The binder studied here, a nanobody, covers a patch of loops and adjoining strands on an auxin-binding protein from a Gammaproteobacteria bacterium. The patch mixes nonpolar side chains with histidines and charged groups. All structures and outcomes are computed predictions, and none has been tested by experiment.

Target sequence: MFLMNPAAGDAAETSDGSTPVDSEQGLFKVSYRSSLEPIVINEMHEWVLHVSTPDGQAVDDASISIAGGMPAHNHGLPTNPQVTENLGNGSYRVEGLRFHMRGDWEIVIDISAGEQADRVRIAIRL

Starting nanobody: QVQLVETGGGLVQPGGSLKLSCAASGSISSFGYLGWYRQAPGKQRELVATMQNGVPYISEDSVKGRFTISRDNAKNTVYLQMNSLKPEDTAVYYCNAIGPGPRAKDYWGQGTQVTVSS

A model of the two together, with the target as the first chain:
Amino acid sequence: MFLMNPAAGDAAETSDGSTPVDSEQGLFKVSYRSSLEPIVINEMHEWVLHVSTPDGQAVDDASISIAGGMPAHNHGLPTNPQVTENLGNGSYRVEGLRFHMRGDWEIVIDISAGEQADRVRIAIRL
Amino acid sequence: QVQLVETGGGLVQPGGSLKLSCAASGSISSFGYLGWYRQAPGKQRELVATMQNGVPYISEDSVKGRFTISRDNAKNTVYLQMNSLKPEDTAVYYCNAIGPGPRAKDYWGQGTQVTVSS
Repeated sequence: MFLMNPAAGDAAETSDGSTPVDSEQGLFKVSYRSSLEPIVINEMHEWVLHVSTPDGQAVDDASISIAGGMPAHNHGLPTNPQVTENLGNGSYRVEGLRFHMRGDWEIVIDISAGEQADRVRIAIRL
Repeated sequence: QVQLVETGGGLVQPGGSLKLSCAASGSISSFGYLGWYRQAPGKQRELVATMQNGVPYISEDSVKGRFTISRDNAKNTVYLQMNSLKPEDTAVYYCNAIGPGPRAKDYWGQGTQVTVSS
């Protein structure tokens, strides 16, 4: 059996997403938890997103869209990830994550709640 | 449930050509992602070519200009045309398909062996 050089070799240096990231206009804070630790290519998995206001209040009424791409390769995820469940307390299940190549990915999350709308960009290095 | 079966592999001399087929047991017309991967002995599985939302993509490295992905929806089949084959193309080639929606299934074939050797 070979010395393992797993597909997820570079992902181990990236934050697991537990530290919230501010949205671009500062309207929301977003963190995530991946069902794969670490994230590996070619494996279908899910995230749980947590969305809060800047002062820490859970955002339970968000409409969330997710897209992903590789800026260097001008193409996106092989799947169409979507929120499939509102878990309450600001948490949302996103199904359909699958990264099909190594490299630098950018996940773009658009959040709308009430009359507020904002965007988070999450860097994933695989 | 869709099953994928790859055919068309075999032994070929350097410089030769092969056309791999991936027959699906059901309709693939609505699938947004179709791909070919390969795994050489002792290496990780790597992407060779995709067709994503009708747009083909070929891996930049050693296969650019030599391999072409296509599909025939009437036959529920995805193809990989492989030209100017080199010994480093020796691998098991796998077909991959992902259905629509967030709960889409990730379908893989069992693979077909391609051996490029004089």

Residues are numbered sequentially along each chain, not by an antibody scheme. At the start, the nanobody's CDR3 runs across target P78, T79, Q82, T84 and E95 to R98. Its CDR1 and CDR2 meet the target around H75, P78 and H100, while its framework reaches N42, R98, M101 and R102.

## Mutant 1: P102F

For the P102F mutant, the interface is predicted to be weaker. In CDR3, P102 rests against target Q82 and T84 and shares a backbone hydrogen bond with G96. With phenylalanine, the binder cannot be placed reliably, perhaps because the loop loses proline's rigidity. The starting design is retained.

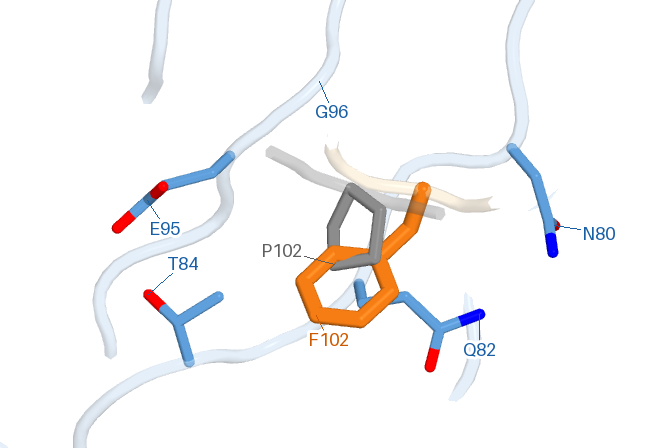
P102F near target Q82, T84 and G96, with the old side chain in gray, the new one in orange and target residues in blue. These views use one predicted model apiece and draw its polar contacts as dashes; the description keeps to bonds found in a majority of the models.

## Mutant 2: D106W

According to the model, D106W decreases binding. The CDR3 aspartate lies against target R98 and forms a salt bridge with it. Tryptophan is bulky and cannot supply that negative charge, which may explain why the mutant's position on the target is uncertain.

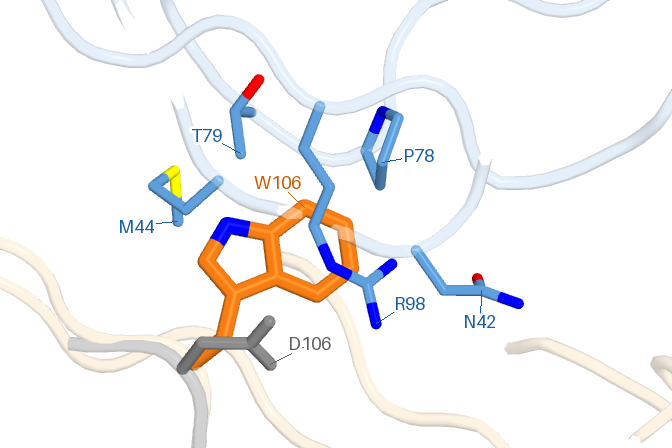
D106W laid onto the earlier pose, near target M44 and R98.

## Mutant 3: Q52F

With Q52F, predicted binding goes down. This CDR2 glutamine hydrogen-bonds to the target backbone at G76 and L77. A phenyl ring cannot make such bonds and could leave those backbone groups without a partner. No dependable pose emerges.

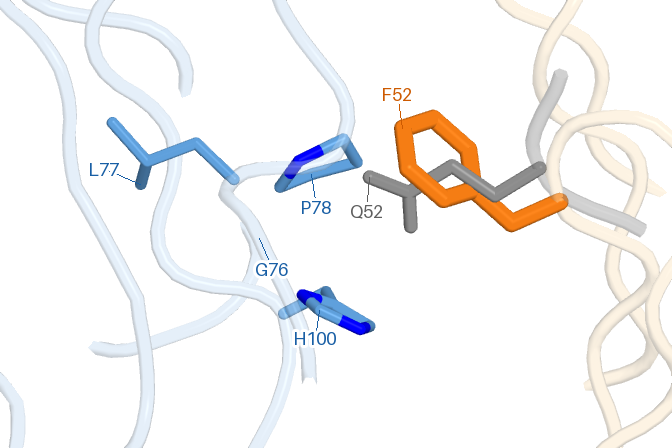
Q52F beside target G76, L77 and P78.

## Mutant 4: P102L

The P102L mutant is expected to bind worse. Leucine, like phenylalanine, leaves the binding geometry unresolved. Since neither an aliphatic nor an aromatic side chain substitutes for proline beside target Q82 and T84, loop shape probably matters more here than added nonpolar surface.

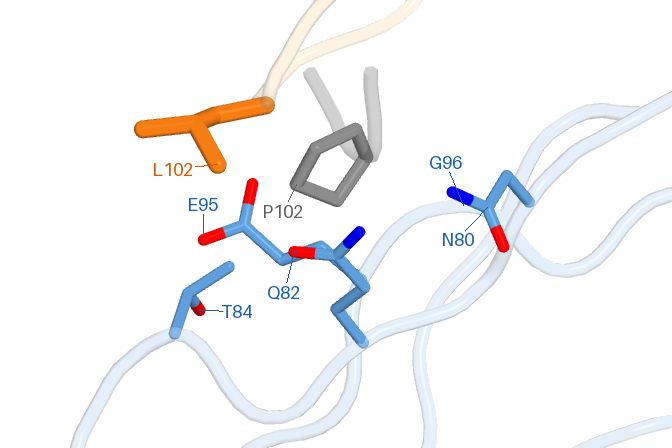
P102L laid onto the earlier pose, near target Q82, T84 and G96.

## Mutant 5: N96T and G101R

In the model, N96T and G101R together reduce binding. Within CDR3, N96 hydrogen-bonds to target R98, while G101 only grazes target N80. Threonine may be too short to keep the bond, and arginine removes glycine's backbone freedom. The mutant has no reliable placement, and either replacement could be responsible.

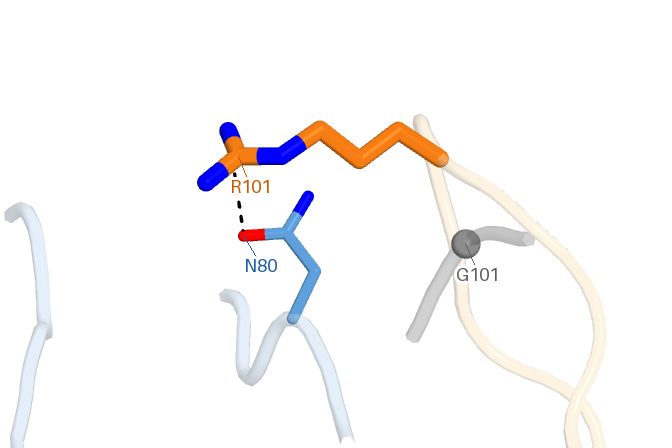
G101R beside target N80.

## Mutant 6: A104P

With A104P, predicted binding rises sharply. The CDR3 alanine only brushes target M44, whereas proline sits against both M44 and T79, although binder D106 loses its close packing with target R98. The ring plausibly adds nonpolar contact while stiffening the loop. This mutant becomes the best design so far.

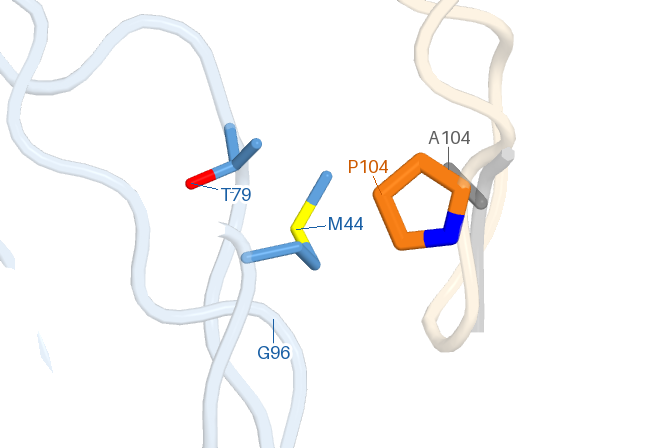
A104P with target M44, T79 and G96.

## Mutant 7: T50N and Y57S

For the mutant combining T50N and Y57S, the modelled interface binds better. In CDR2, position 50 makes only slight contact with target H100 before and after. Y57 hydrogen-bonds to target H73 and leans on H75 and M101, whereas serine merely skims H75. These lost contacts do not explain the gain, and neither replacement can be credited alone. Both are carried forward.

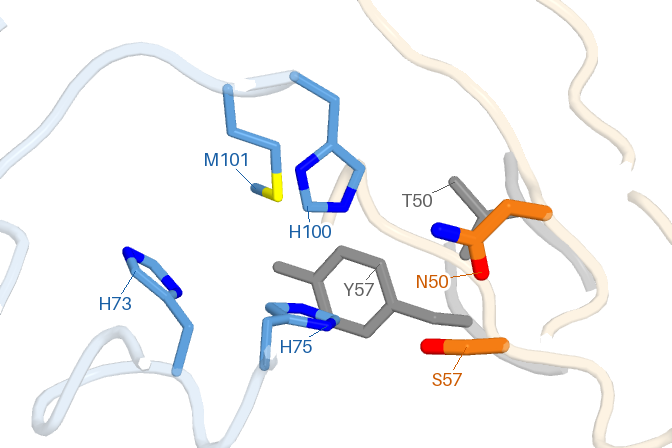
Y57S and T50N near target H73, H75, H100 and M101.

## Mutant 8: R103S

According to the model, R103S increases binding. The CDR3 arginine lies along target T84 and E95 and forms a salt bridge with E95; serine makes a hydrogen bond to that glutamate instead. A short polar group may engage E95 without the cost of ordering a long, flexible side chain. The best design so far now carries A104P, T50N, Y57S and R103S.

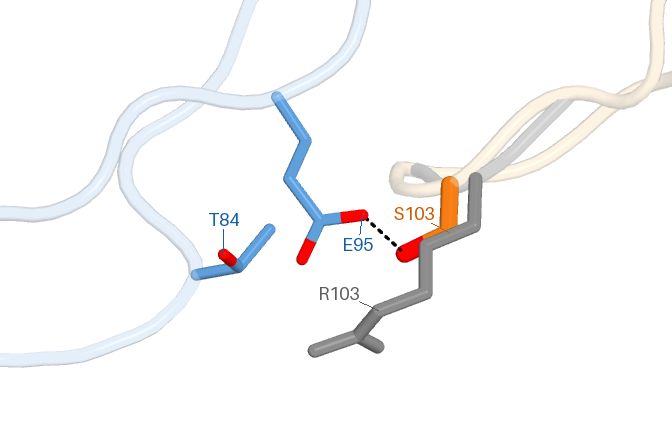
R103S beside target T84 and E95.

## Mutant 9: P102T and D106A

With P102T and D106A, predicted binding falls steeply. In the best design so far, P102 contacts target Q82, and D106 lies against target M44 while pairing with R98. The mutant gives up both the proline ring and the charge, and cannot be positioned with confidence. Earlier single replacements suggest that both losses could contribute.

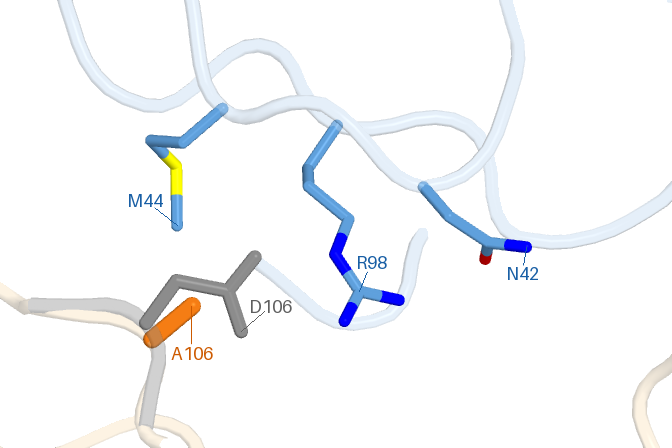
D106A laid onto the earlier pose, near target N42, M44 and R98.

## Mutant 10: N96K and P104L

The mutant carrying N96K and P104L is predicted to bind far worse. Beforehand, N96 hydrogen-bonds to target R98, and P104 sits against target M44 and G96. The binder now adopts a different pose: K96 lies loosely by target E85 and L87, while L104 meets S35, E46 and R93, with backbone hydrogen bonds to the last two. Repulsion between lysine and R98, loss of the proline, or both may disfavor the original arrangement.

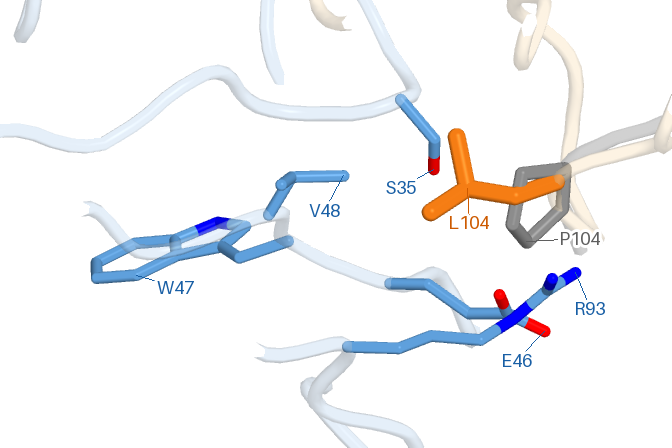
P104L with the old binder laid onto the new pose, near target S35, E46 and R93.

## Mutant 11: S103N

In the model, S103N lowers binding. Asparagine still touches target E95 but lacks serine's hydrogen bond, and neighboring binder P104 loses contact with target G96. Polarity alone appears insufficient; the length and geometry of the side chain probably count too. Serine stays.

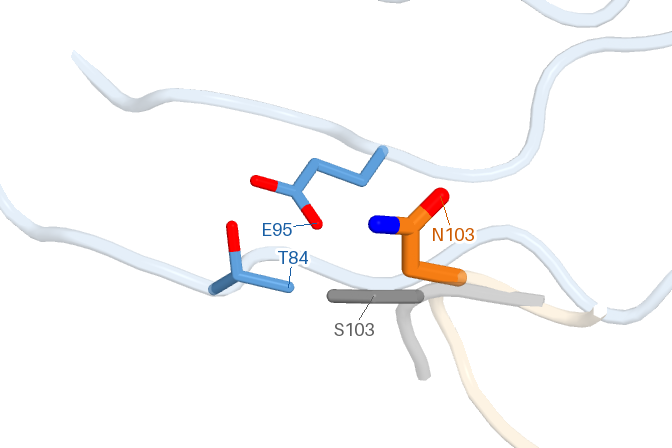
S103N beside target T84 and E95.

## Mutant 12: S59D and I98V

With S59D and I98V, predicted binding drops greatly. In CDR2, S59 hardly reaches target M101, whereas aspartate lies against H75 and hydrogen-bonds to it. In CDR3, I98 nestles among target M44, P78, T79 and R98, all of which the shorter valine only grazes.

Elsewhere, binder N50 gains a hydrogen bond to target H100, Q52 shifts its backbone bond from target L77 to G76, and D106 packs closer to R98. Looser packing at binder position 98 may outweigh these additions, but the two replacements are not separated.

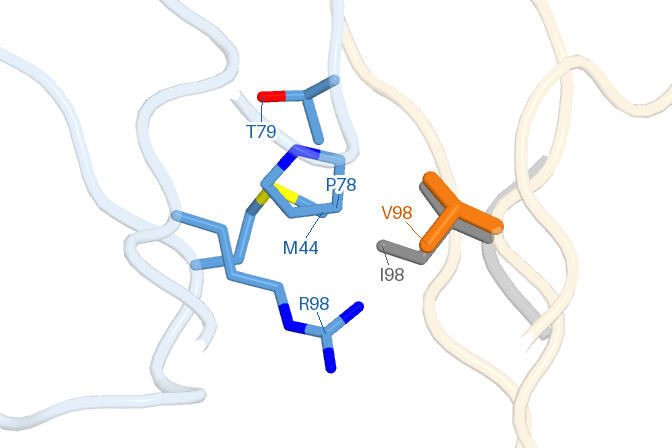
I98V among target M44, P78, T79 and R98.

## Mutant 13: D106K

For the D106K mutant, the computed interface is much weaker. Lysine puts a positive charge where aspartate forms its salt bridge with target R98, beside M44. Attraction presumably turns to repulsion, and the model finds no trustworthy pose.

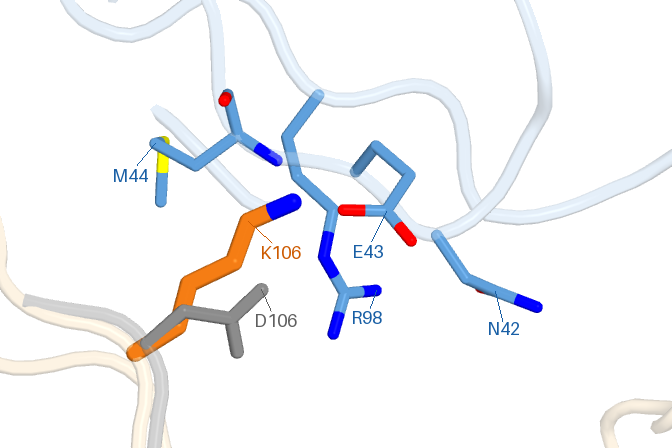
D106K laid onto the earlier pose, near target E43, M44 and R98.

## Mutant 14: N50F

According to the model, N50F greatly decreases binding. The CDR2 asparagine lightly touches target H100, whereas phenylalanine rests on H75, and framework Y37 gains a hydrogen bond to target N42. The added contacts do not account for the loss, though a large ring may fit poorly near these histidines.

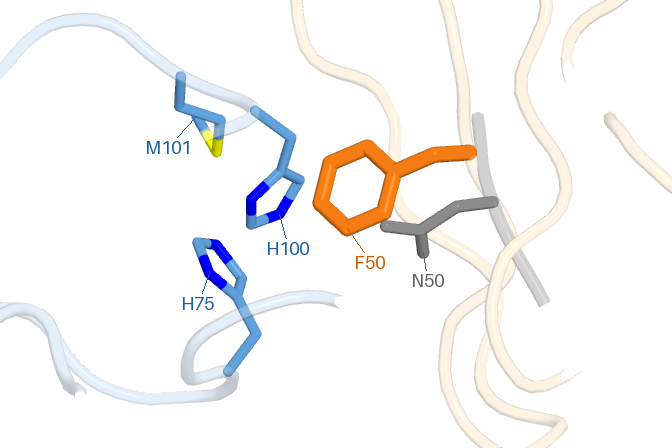
N50F near target H75, H100 and M101.

## Mutant 15: S103L

With S103L, predicted binding goes down sharply. Leucine cannot replace serine's hydrogen bond to target E95 and would set nonpolar bulk beside a carboxylate. The pose becomes uncertain. Together with arginine and asparagine, this suggests that the site suits a small hydrogen-bond donor.

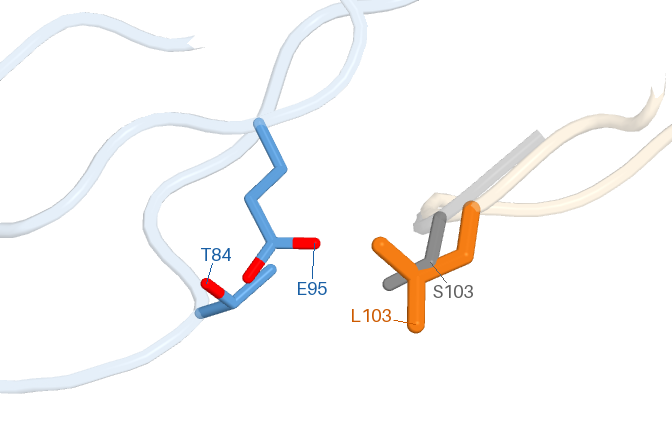
S103L beside target T84 and E95.

## Mutant 16: I98D

The I98D mutant is expected to bind far worse. Isoleucine fills the space among target M44, P78, T79 and R98, and with aspartate no convincing placement is found. Although R98 offers a possible charge partner, the site seems to need nonpolar packing more than a carboxylate.

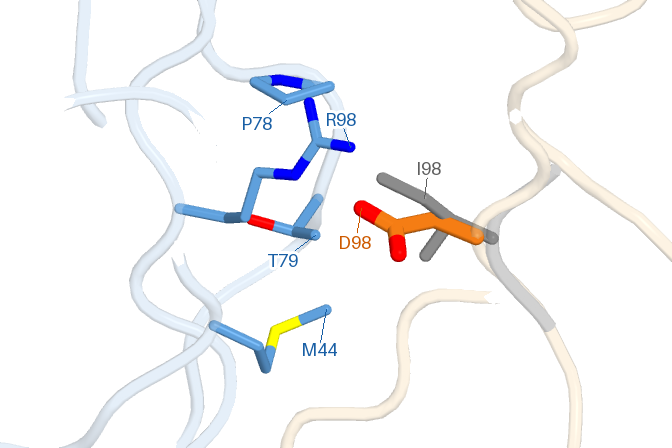
I98D laid onto the earlier pose, among target M44, P78, T79 and R98.

## Mutant 17: D106S

In the model, D106S weakens binding by a large margin. Serine loses the salt bridge and makes only marginal contact with target M44 and R98. Binder N50 gains a hydrogen bond to target H100, while P104 loses contact with G96. Because even a small polar substitute does poorly, aspartate's charge is the likely requirement.

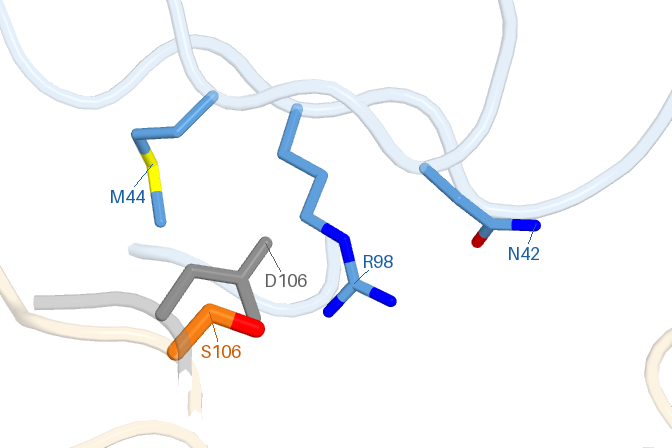
D106S near target N42, M44 and R98.

## What the target wants from a binder

The best design overall is mutant 8, carrying T50N, Y57S, R103S and A104P. It has a confidently modelled interface and is predicted to bind far better than the starting nanobody.

Final nanobody: QVQLVETGGGLVQPGGSLKLSCAASGSISSFGYLGWYRQAPGKQRELVANMQNGVPSISEDSVKGRFTISRDNAKNTVYLQMNSLKPEDTAVYYCNAIGPGPSPKDYWGQGTQVTVSS

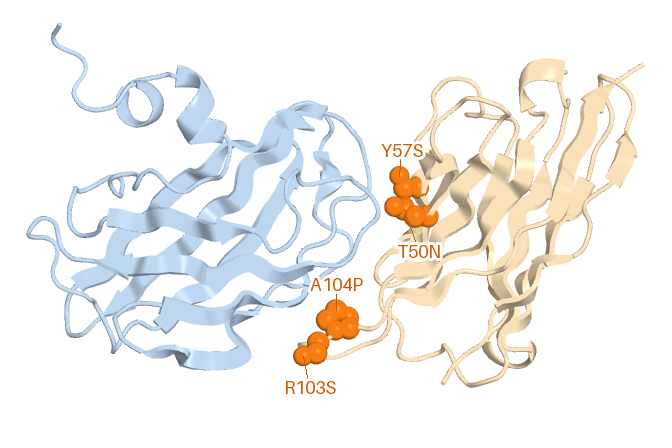
The final complex, with the target in pale blue, the binder in pale orange and side chains that differ from the start as orange spheres.

The predictions favor a binder organized around target R98. Binder D106 supplies a negative charge, N96 and Y37 supply hydrogen bonds, and I98 supplies nonpolar bulk that also reaches target M44, P78 and T79. Further along CDR3, they favor proline at 102 against target Q82, a small serine at 103 bonding to E95, and proline at 104 against M44 and G96.

Outside CDR3, the predictions favor the polar Q52 facing the target backbone at L77, and N50 with S57 as a pair. Binder Y33 and L47 cover target P78, H100 and M101, W108 meets N42, and Q44 hydrogen-bonds to R102. These four, like Y37, are never varied, so their importance is untested.

The changes to avoid, on these predictions, are removing or reversing the charge at binder position 106, putting a charge at 98, replacing the proline at 102, enlarging the serine at 103, and placing phenylalanine at 50 or 52. Shortening I98 and altering N96 or P104 also look unfavorable, though that evidence comes from paired replacements.